# Designing a minibinder for a hemerythrin-like protein

The target is a hemerythrin-like domain-containing protein from Bacteroidota, possibly just one domain of it: MKRTSQLLPVSREHHFGLLFCWKIRQGIKKSIAVERMLKYLKFFFDGHLKEHFADEERLLFTDRADTLVQAAISHHIALCREIESLLNSAGTVKPEQLGRLADKLDEHIRFEERTLFPHLEQVLPAGQLDVIGEKLHDHNRDVFIDIYPDEFWLNQSASL

The starting design is a 64-residue minibinder: QEDSEEEEEELLEMLFDMDPEELHKLLEPVVDYKENGASLEEIKAQMSPQQFEIFLFLYDDLFV

Predicted complex (target, then binder):
């Protein structure tokens, strides 16, 4: 199902999350030191994901009686708690924990795109969807720039 | 502009329909080709036109 133009700004941002998951999976596959991946996680969380979740909850996930909205908010809470736990316990984090985080974030994004957003596009009155779309477009970022110096997800020419 | 947004909507739908393994396959050229200097034409030849548009959409976010 095509995304309506009103929700396009939040859907566009989801590609950063899918890339995050892919980058972490690359780091795990390459046996990259967990510390390097955690630093990227902190960059991504602080620079993008936290605000992305907050914007969705403030601007889009307003009907708190809607059970699919409740599920998305529960996912946000669980993901944020897990990320904060990993960052606060950096010395004991294992690669498998980062892999599970990536799996959960990937599943959450796909839940929003495949289930929640189509549902909201159907149940929200068109006038309300338009107001949400205006707010999302006006919140038009200055803009997470996913440029990170430690490109651990790429092959390094000297280390192959 | 509605036509530009409609194209982006289709591209994002295709991206979100990919499972993690499909996305991995799509991005595999990025891992080696920046290091090895592969051309965008060589990458384009390995995928469908729609896959290549998704690849280009993601490409700028993968490199410093």
């Amino acid at each position: 199902m095509k995304r309506t133009s009103q929700l396009l700004p939040v859907s566009r941002e989801h590609h950063f999350g899918l890339l995050f998951c892919w980058k972490i999976r690359q780091g795990i596959k390459k046996s990259i030191a967990v510390e390097r991946m955690l630093k990227y996680l902190k960059f991504f969380f602080d620079g993008h994901l936290k605000e992305h979740f907050a914007d969705e909850e403030r601007l889009l996930f307003t009907d708190r009686a809607d059970t699919l909205v409740q599920a998305a908010i529960s996912h946000h809470i669980a993901l944020c708690r897990e990320i904060e736990s990993l960052l606060n316990s950096a010395g004991t984090v294992k690669p498998e924990q980062l892999g599970r985080l990536a799996d959960k974030l990937d599943e959450h994004i796909r839940f929003e795109e495949r289930t929640l957003f189509p549902h909201l596009e159907q149940v929200l009155p068109a006038g309300q969807l338009d107001v949400i779309g205006e707010k999302l477009h006006d919140h038009n970022r200055d803009v997470f720039i996913d440029i990170y110096p430690d490109e651990f997800w790429l092959n390094q020419s000297a280390s192959l | 502009q509605e036509d530009s947004e409609e194209e982006e909507e289709e591209l994002l739908e295709m991206l979100f329909d990919m499972d993690p393994e499909e996305l991995h396959k799509l991005l595999e050229p990025v891992v080696d080709y920046k290091e090895n200097g592969a051309s965008l034409e060589e990458i384009k030849a390995q995928m469908s036109p729609q896959q290549f548009e998704i690849f280009l959409f993601l490409y700028d976010d993968l490199f410093v």

The site is largely helical. Target Leu18, Leu19 and Trp22 offer nonpolar surface beside His15, while target Lys2, Arg12, Arg110 and Arg114 supply positive charge. The binder meets them mainly with its helices 1, 2 and 4.

All structures here are computed, as is every verdict on whether binding improves, declines or holds. Each trial mutates the binder and is compared with the baseline, the best design so far.

## Trial 1: Leu12 to Tyr, His24 to Ala

Predicted binding is essentially unchanged, and the baseline stays. In helix 1, Leu12 lies against target Ser11 and Arg12; the larger Tyr also reaches target Leu8 and His15. In helix 2, Ala24 gives up the histidine's hydrogen bond to target Gln26. Either both changes matter little or they cancel.

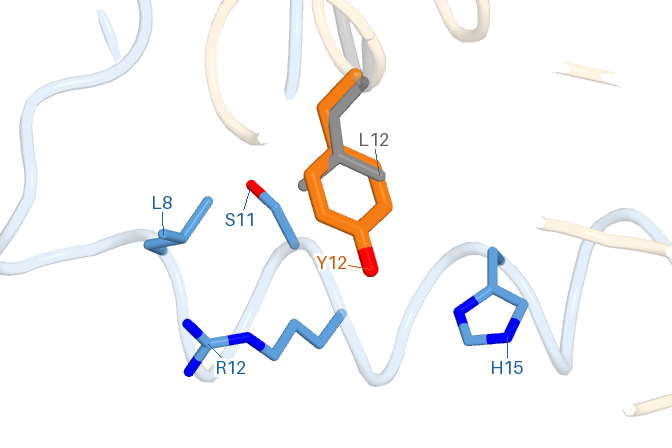
Leu12 to Tyr near target Leu8, Ser11, Arg12 and His15, with the old side chain gray, the new one orange and target residues blue. In every panel, a dashed line is a polar contact in that particular model; the discussion ignores those that don't recur across predictions.

## Trial 2: Glu13 to Asp, Leu62 to Gly

This variant is expected to be a weaker binder and is dropped. The shorter Asp13 loses glutamate's hydrogen bond to the backbone of target Met1. Gly62, in helix 4, has no side chain to cover target Leu19 and Trp22 as leucine does. Binder Phe63 picks up those contacts, apparently without making up the loss.

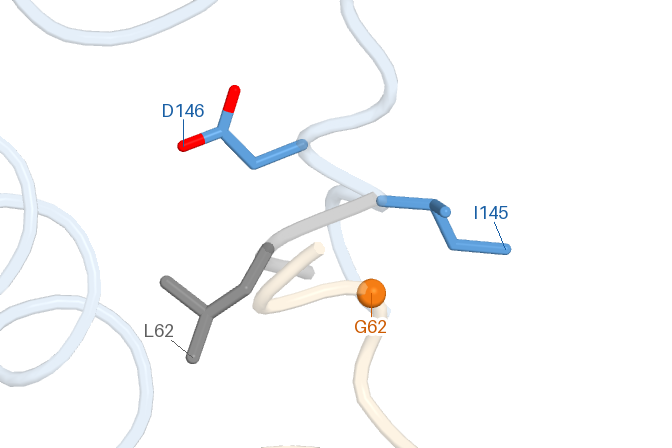
Leu62 to Gly near target Ile145 and Asp146, with the old binder laid onto the new pose.

## Trial 3: Pro20 to Arg, Glu28 to Gln

The pair is expected to give a stronger binder and becomes the baseline. Pro20, in helix 2, only grazes the target, whereas Arg reaches target Asp103 and Asp106 and forms a salt bridge with Asp103. That plausibly outweighs repulsion from nearby target Arg25. Gln28 makes little contact, but removes a negative charge and may also contribute.

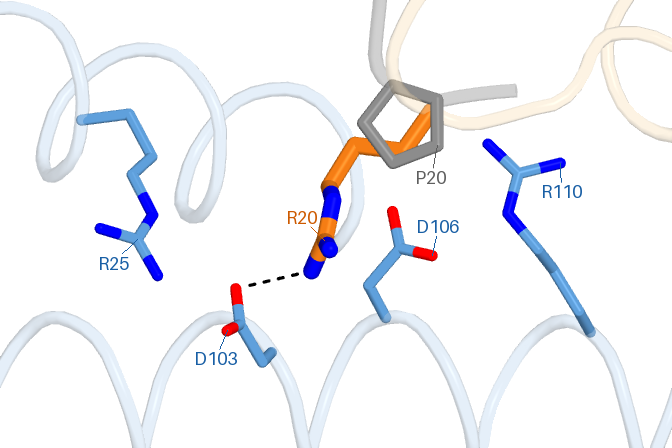
Pro20 to Arg among target Arg25, Asp103, Asp106 and Arg110.

## Trial 4: Glu9 to Ala, Leu27 to Tyr

A weaker binder is predicted, so neither mutation is kept. Ala9, in helix 1, trades glutamate's hydrogen bond to the target Ser5 backbone for contact with target Lys2. In helix 2, Tyr27 keeps leucine's contact with target Trp22 and extends to target Leu19, while binder Leu58 loses touch with Leu19. The ring may crowd its neighbors.

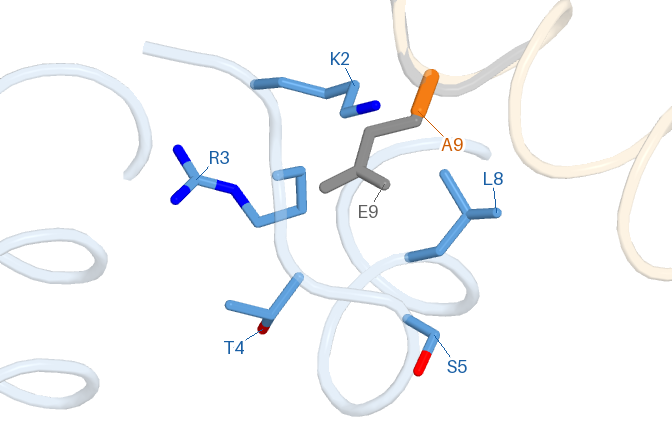
Glu9 to Ala beside target Lys2, Arg3, Thr4, Ser5 and Leu8.

## Trial 5: Asp19 to Glu, Leu27 to Trp

Again the expectation is a weaker binder, and the baseline stands. Binder loop residue 19 only skims target Arg110 and Arg114 in either form. Trp27 spreads across target His15, Leu19 and Trp22, but binder Leu58 loses the first two and binder Leu15 loses target Leu18. A bulky side chain seems to displace existing packing.

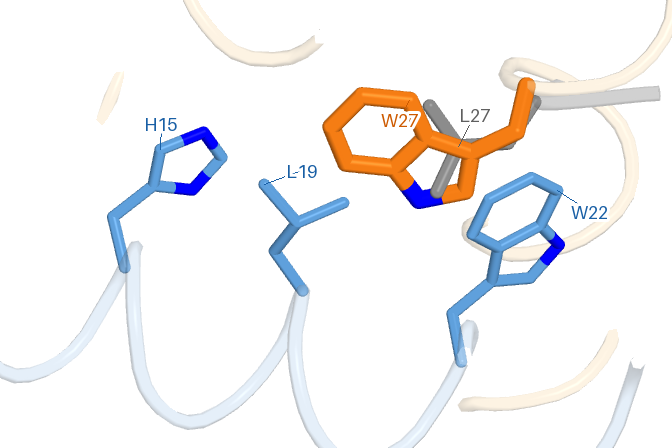
Leu27 to Trp against target His15, Leu19 and Trp22.

## Trial 6: Glu9 to Asp, Glu35 to Tyr

These mutations are expected to weaken binding and are discarded. Asp9 keeps the charge, but loses the hydrogen bond to target Ser5 and the close fit against target Thr4 and Leu8. Tyr35, in helix 2, touches target Asn155 just as glutamate does, shedding a charge without finding a new partner. Either could be responsible.

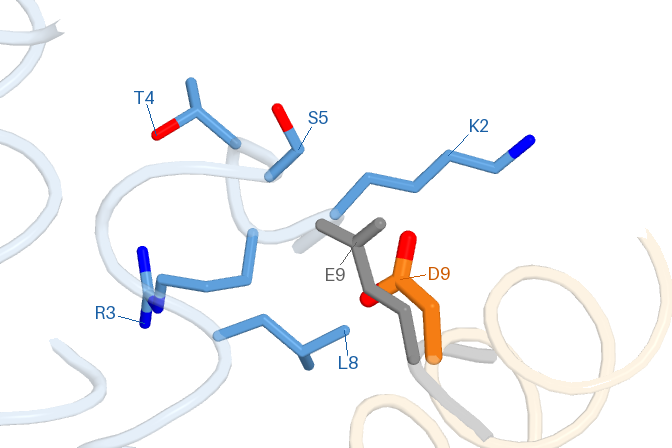
Glu9 to Asp near target Lys2, Arg3, Thr4, Ser5 and Leu8.

## Trial 7: Glu6 to Asp, Leu12 to Glu

The variant should bind about as well as the baseline in the model, and does not replace it. Asp6 preserves the salt bridge to target Lys2. Glu12 leaves target Arg12 for Ser11 and His15, hydrogen-bonding to the histidine. With both an aromatic and an acid accommodated, binder position 12 looks permissive.

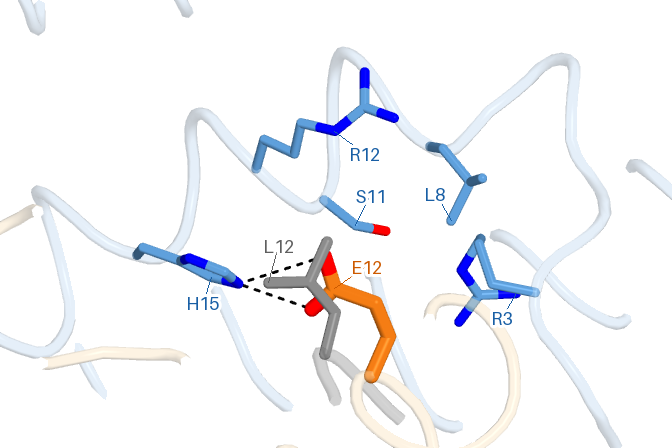
Leu12 to Glu among target Arg3, Leu8, Ser11, Arg12 and His15.

## Trial 8: Glu35 to Asp, Leu58 to Lys

A much weaker binder is expected, and the pair is rejected. Asp35 adds hydrogen bonds to target Asn155 and the Gln156 backbone. Lys58, in helix 4, retains leucine's contact with target His15 but loses Leu19, and binder Phe57 and Asp61 lose interactions with His15. Placing a charge beside nonpolar surface is the likelier cause.

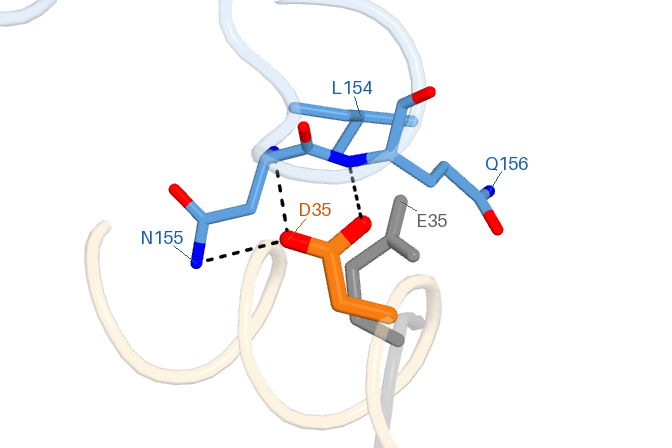
Glu35 to Asp beside target Leu154, Asn155 and Gln156.

## Trial 9: Glu2 to Tyr, Glu8 to Pro

This design is expected to be a weaker binder and is set aside. Binder position 2 has no lasting target contact before or after. Pro8 loses glutamate's salt bridge to target Arg12 and, lacking a backbone NH, may distort helix 1. Consistent with that, binder Glu5 loses contact with target Leu8.

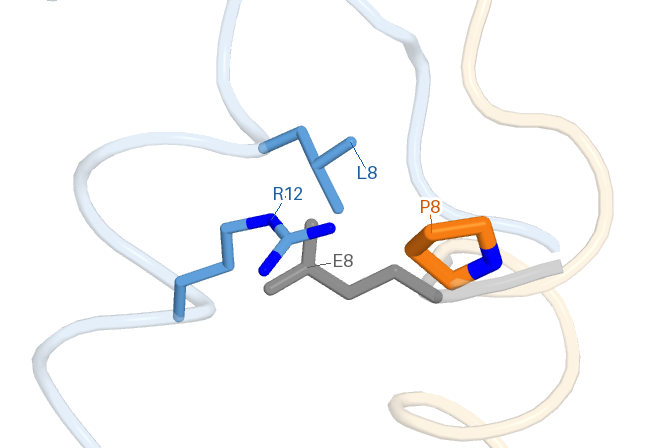
Glu8 to Pro near target Leu8 and Arg12.

## Trial 10: Glu8 to Gln, Lys34 to Ile

Predicted binding falls sharply, leaving the baseline in place. Gln8 suits a helix and still hydrogen-bonds to target Arg12, but cannot form a salt bridge. Ile34, in helix 2, loses lysine's contact with target Leu154. The charge at position 8 may matter, although its share of the drop is unknown.

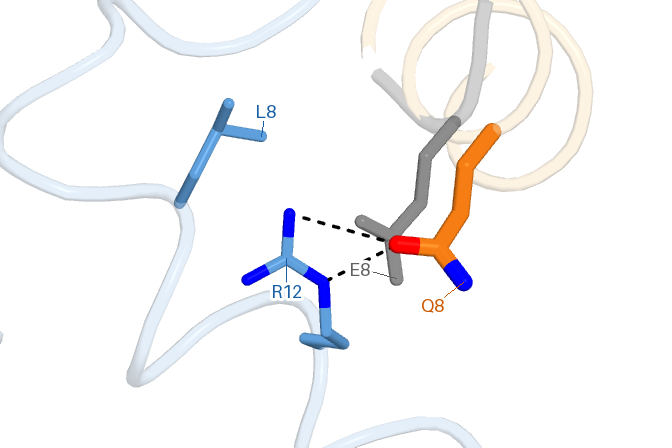
Glu8 to Gln beside target Leu8 and Arg12.

## Trial 11: Leu27 to Pro, Asp61 to Glu

The variant is expected to be a far weaker binder and is not kept. In the baseline, Leu27 rests on target Trp22, and Asp61, in helix 4, hydrogen-bonds to target His15. The mutant cannot be placed reliably on the target, so its contacts explain nothing. Proline disrupting helix 2 is a reasonable guess.

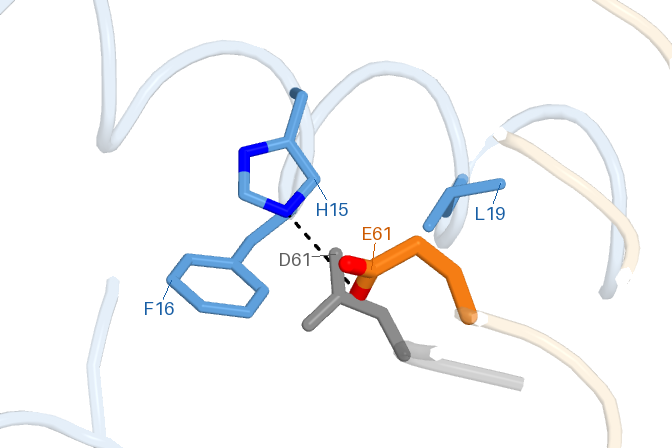
Asp61 to Glu with target His15, Phe16 and Leu19.

## Trial 12: Glu9 to Ala, Phe16 to Tyr

A stronger binder is expected, and both mutations enter the baseline. In helix 1, Tyr16 keeps phenylalanine's seat among target Ser11, His14, Leu18 and Glu113, and adds hydrogen bonds to the backbone of target Ser11 and His15. Ala9 again exchanges the target Ser5 hydrogen bond for contact with Lys2. The new hydroxyl is the probable source of the gain, though this trial does not isolate it.

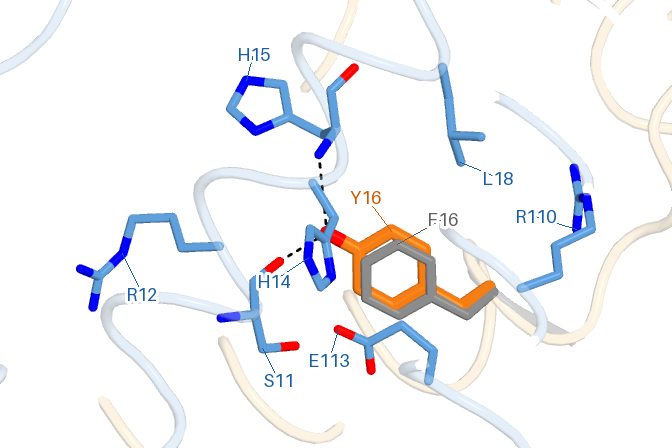
Phe16 to Tyr among target Ser11, Arg12, His14, His15, Leu18, Arg110 and Glu113.

## Trial 13: Asp61 to Leu

This single mutation is expected to make a stronger binder, and it is carried forward. Leucine replaces aspartate's hydrogen bond to target His15 with nonpolar contact, while binder Phe57 and Leu58 let go of that histidine. Binder Tyr16 gains a hydrogen bond to the target Arg12 backbone. Leucine probably avoids the cost of stripping water from a carboxylate, and it also favors a helix.

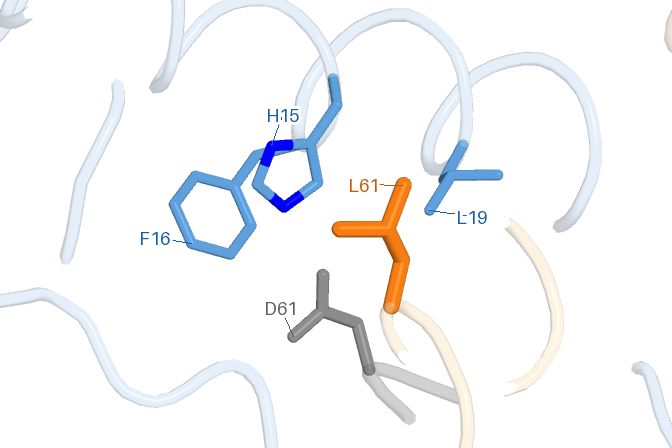
Asp61 to Leu beside target His15, Phe16 and Leu19.

## Trial 14: Tyr16 to Phe, Phe63 to Leu

The prediction is a much weaker binder, so the baseline holds. Without the hydroxyl, Phe16 loses the hydrogen bonds to the backbone of target Ser11, Arg12 and His15. Leu63, in helix 4, no longer reaches target Leu154. Separate parts of the interface thus suffer together.

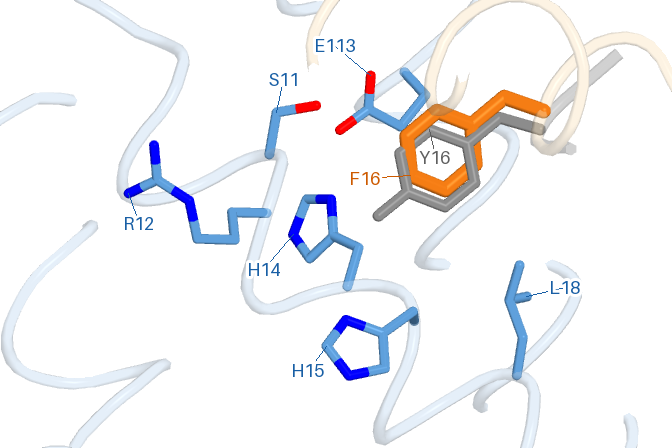
Tyr16 to Phe among target Ser11, Arg12, His14, His15, Leu18 and Glu113.

## Trial 15: Met18 to Leu, Leu27 to Tyr

Binding is expected to be weaker, and neither change is retained. Binder loop residue 18 hydrogen-bonds to target Arg110 and Arg114 through its backbone, which leucine preserves. Tyr27 meets target Leu19 and Trp22, both of which Leu27 now reaches. Binder Tyr16 meanwhile loses interactions with target Arg12 and His15, perhaps because the larger ring at 27 shifts the fit.

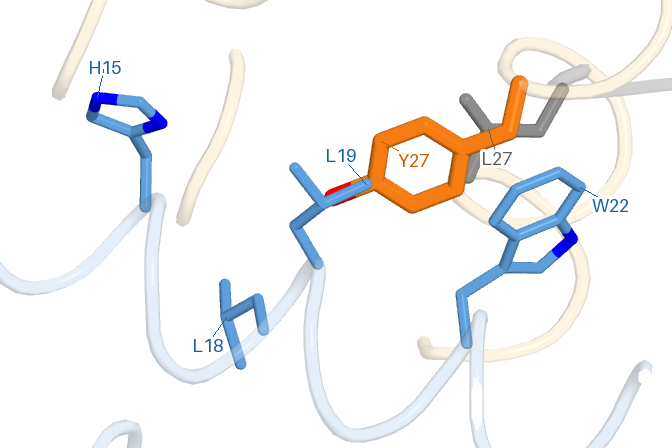
Leu27 to Tyr near target His15, Leu18, Leu19 and Trp22.

## Trial 16: Tyr16 to Phe, Leu27 to Tyr

Here a far weaker binder is expected, and the baseline is unchanged. Phe16 keeps most of its packing but forfeits the hydroxyl's hydrogen bonds. Tyr27 finds no new partner, and binder Leu23 and His24 lose target Leu18 and Cys21, respectively. The drop exceeds that of trial 15, which also carries Tyr27, supporting a role for the Tyr16 hydroxyl.

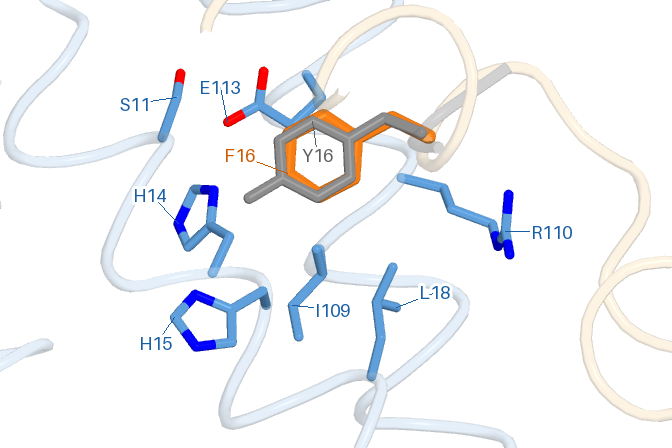
Tyr16 to Phe among target Ser11, His14, His15, Leu18, Ile109, Arg110 and Glu113.

## Trial 17: Glu8 to Lys, Leu27 to Tyr

This combination is expected to bind much more weakly and is discarded. Lys8 loses the salt bridge to target Arg12 and makes no stable contact, as like charges would suggest. Tyr27 again touches the same residues as leucine. Binder Arg20 also loses packing against target Asp103 and sits close to the positive target Arg25.

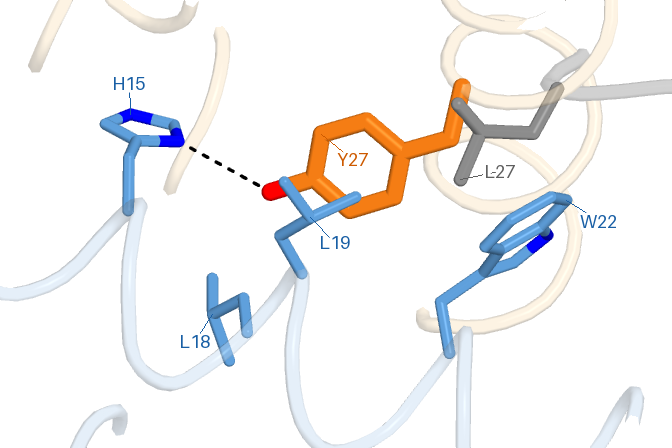
Leu27 to Tyr with target His15, Leu18, Leu19 and Trp22.

## The best design

The design from trial 13 is the best overall: QEDSEEEEAELLEMLYDMDREELHKLLQPVVDYKENGASLEEIKAQMSPQQFEIFLFLYDLLFV

It carries Glu9 to Ala, Phe16 to Tyr, Pro20 to Arg, Glu28 to Gln and Asp61 to Leu. It is expected to be a much stronger binder than the start, and its interface is predicted with confidence.

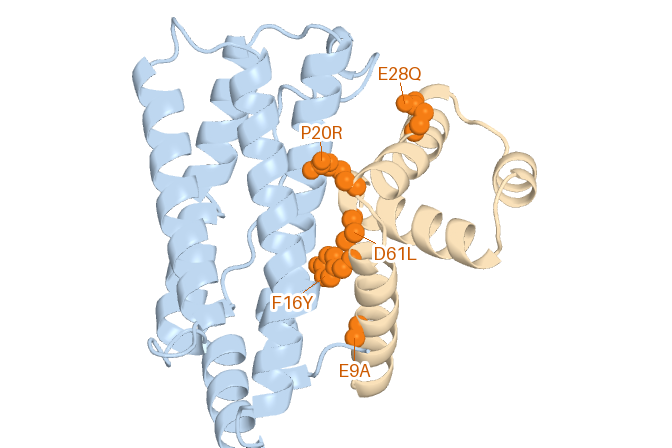
The whole final complex, with the target pale blue, the binder pale orange and side chains that differ from the start as orange spheres.

## What this target wants from a binder

The predictions favor tyrosine at binder position 16, with its ring against target His14 and Leu18 and its hydroxyl bonding to nearby target backbone. They favor leucine over aspartate at 61, against target His15, the only gain isolated by a single mutation. Leucines at 27 and 62 cover target Leu19 and Trp22, and Phe63 meets target Leu154.

Around these, the predictions favor complementary charges: an acid at binder position 6 for target Lys2, glutamate at 8 for target Arg12, and arginine at 20 for target Asp103. Binder position 12 appears flexible in its requirements.

Changes to avoid include aromatic bulk at 27, proline within the contact helices, lysine at 58, glycine at 62 and loss of the charge at 8. Each was tried alongside another mutation, so these warnings are inferences. Extra contacts alone are a poor guide, since a larger side chain can gain them at its neighbors' expense.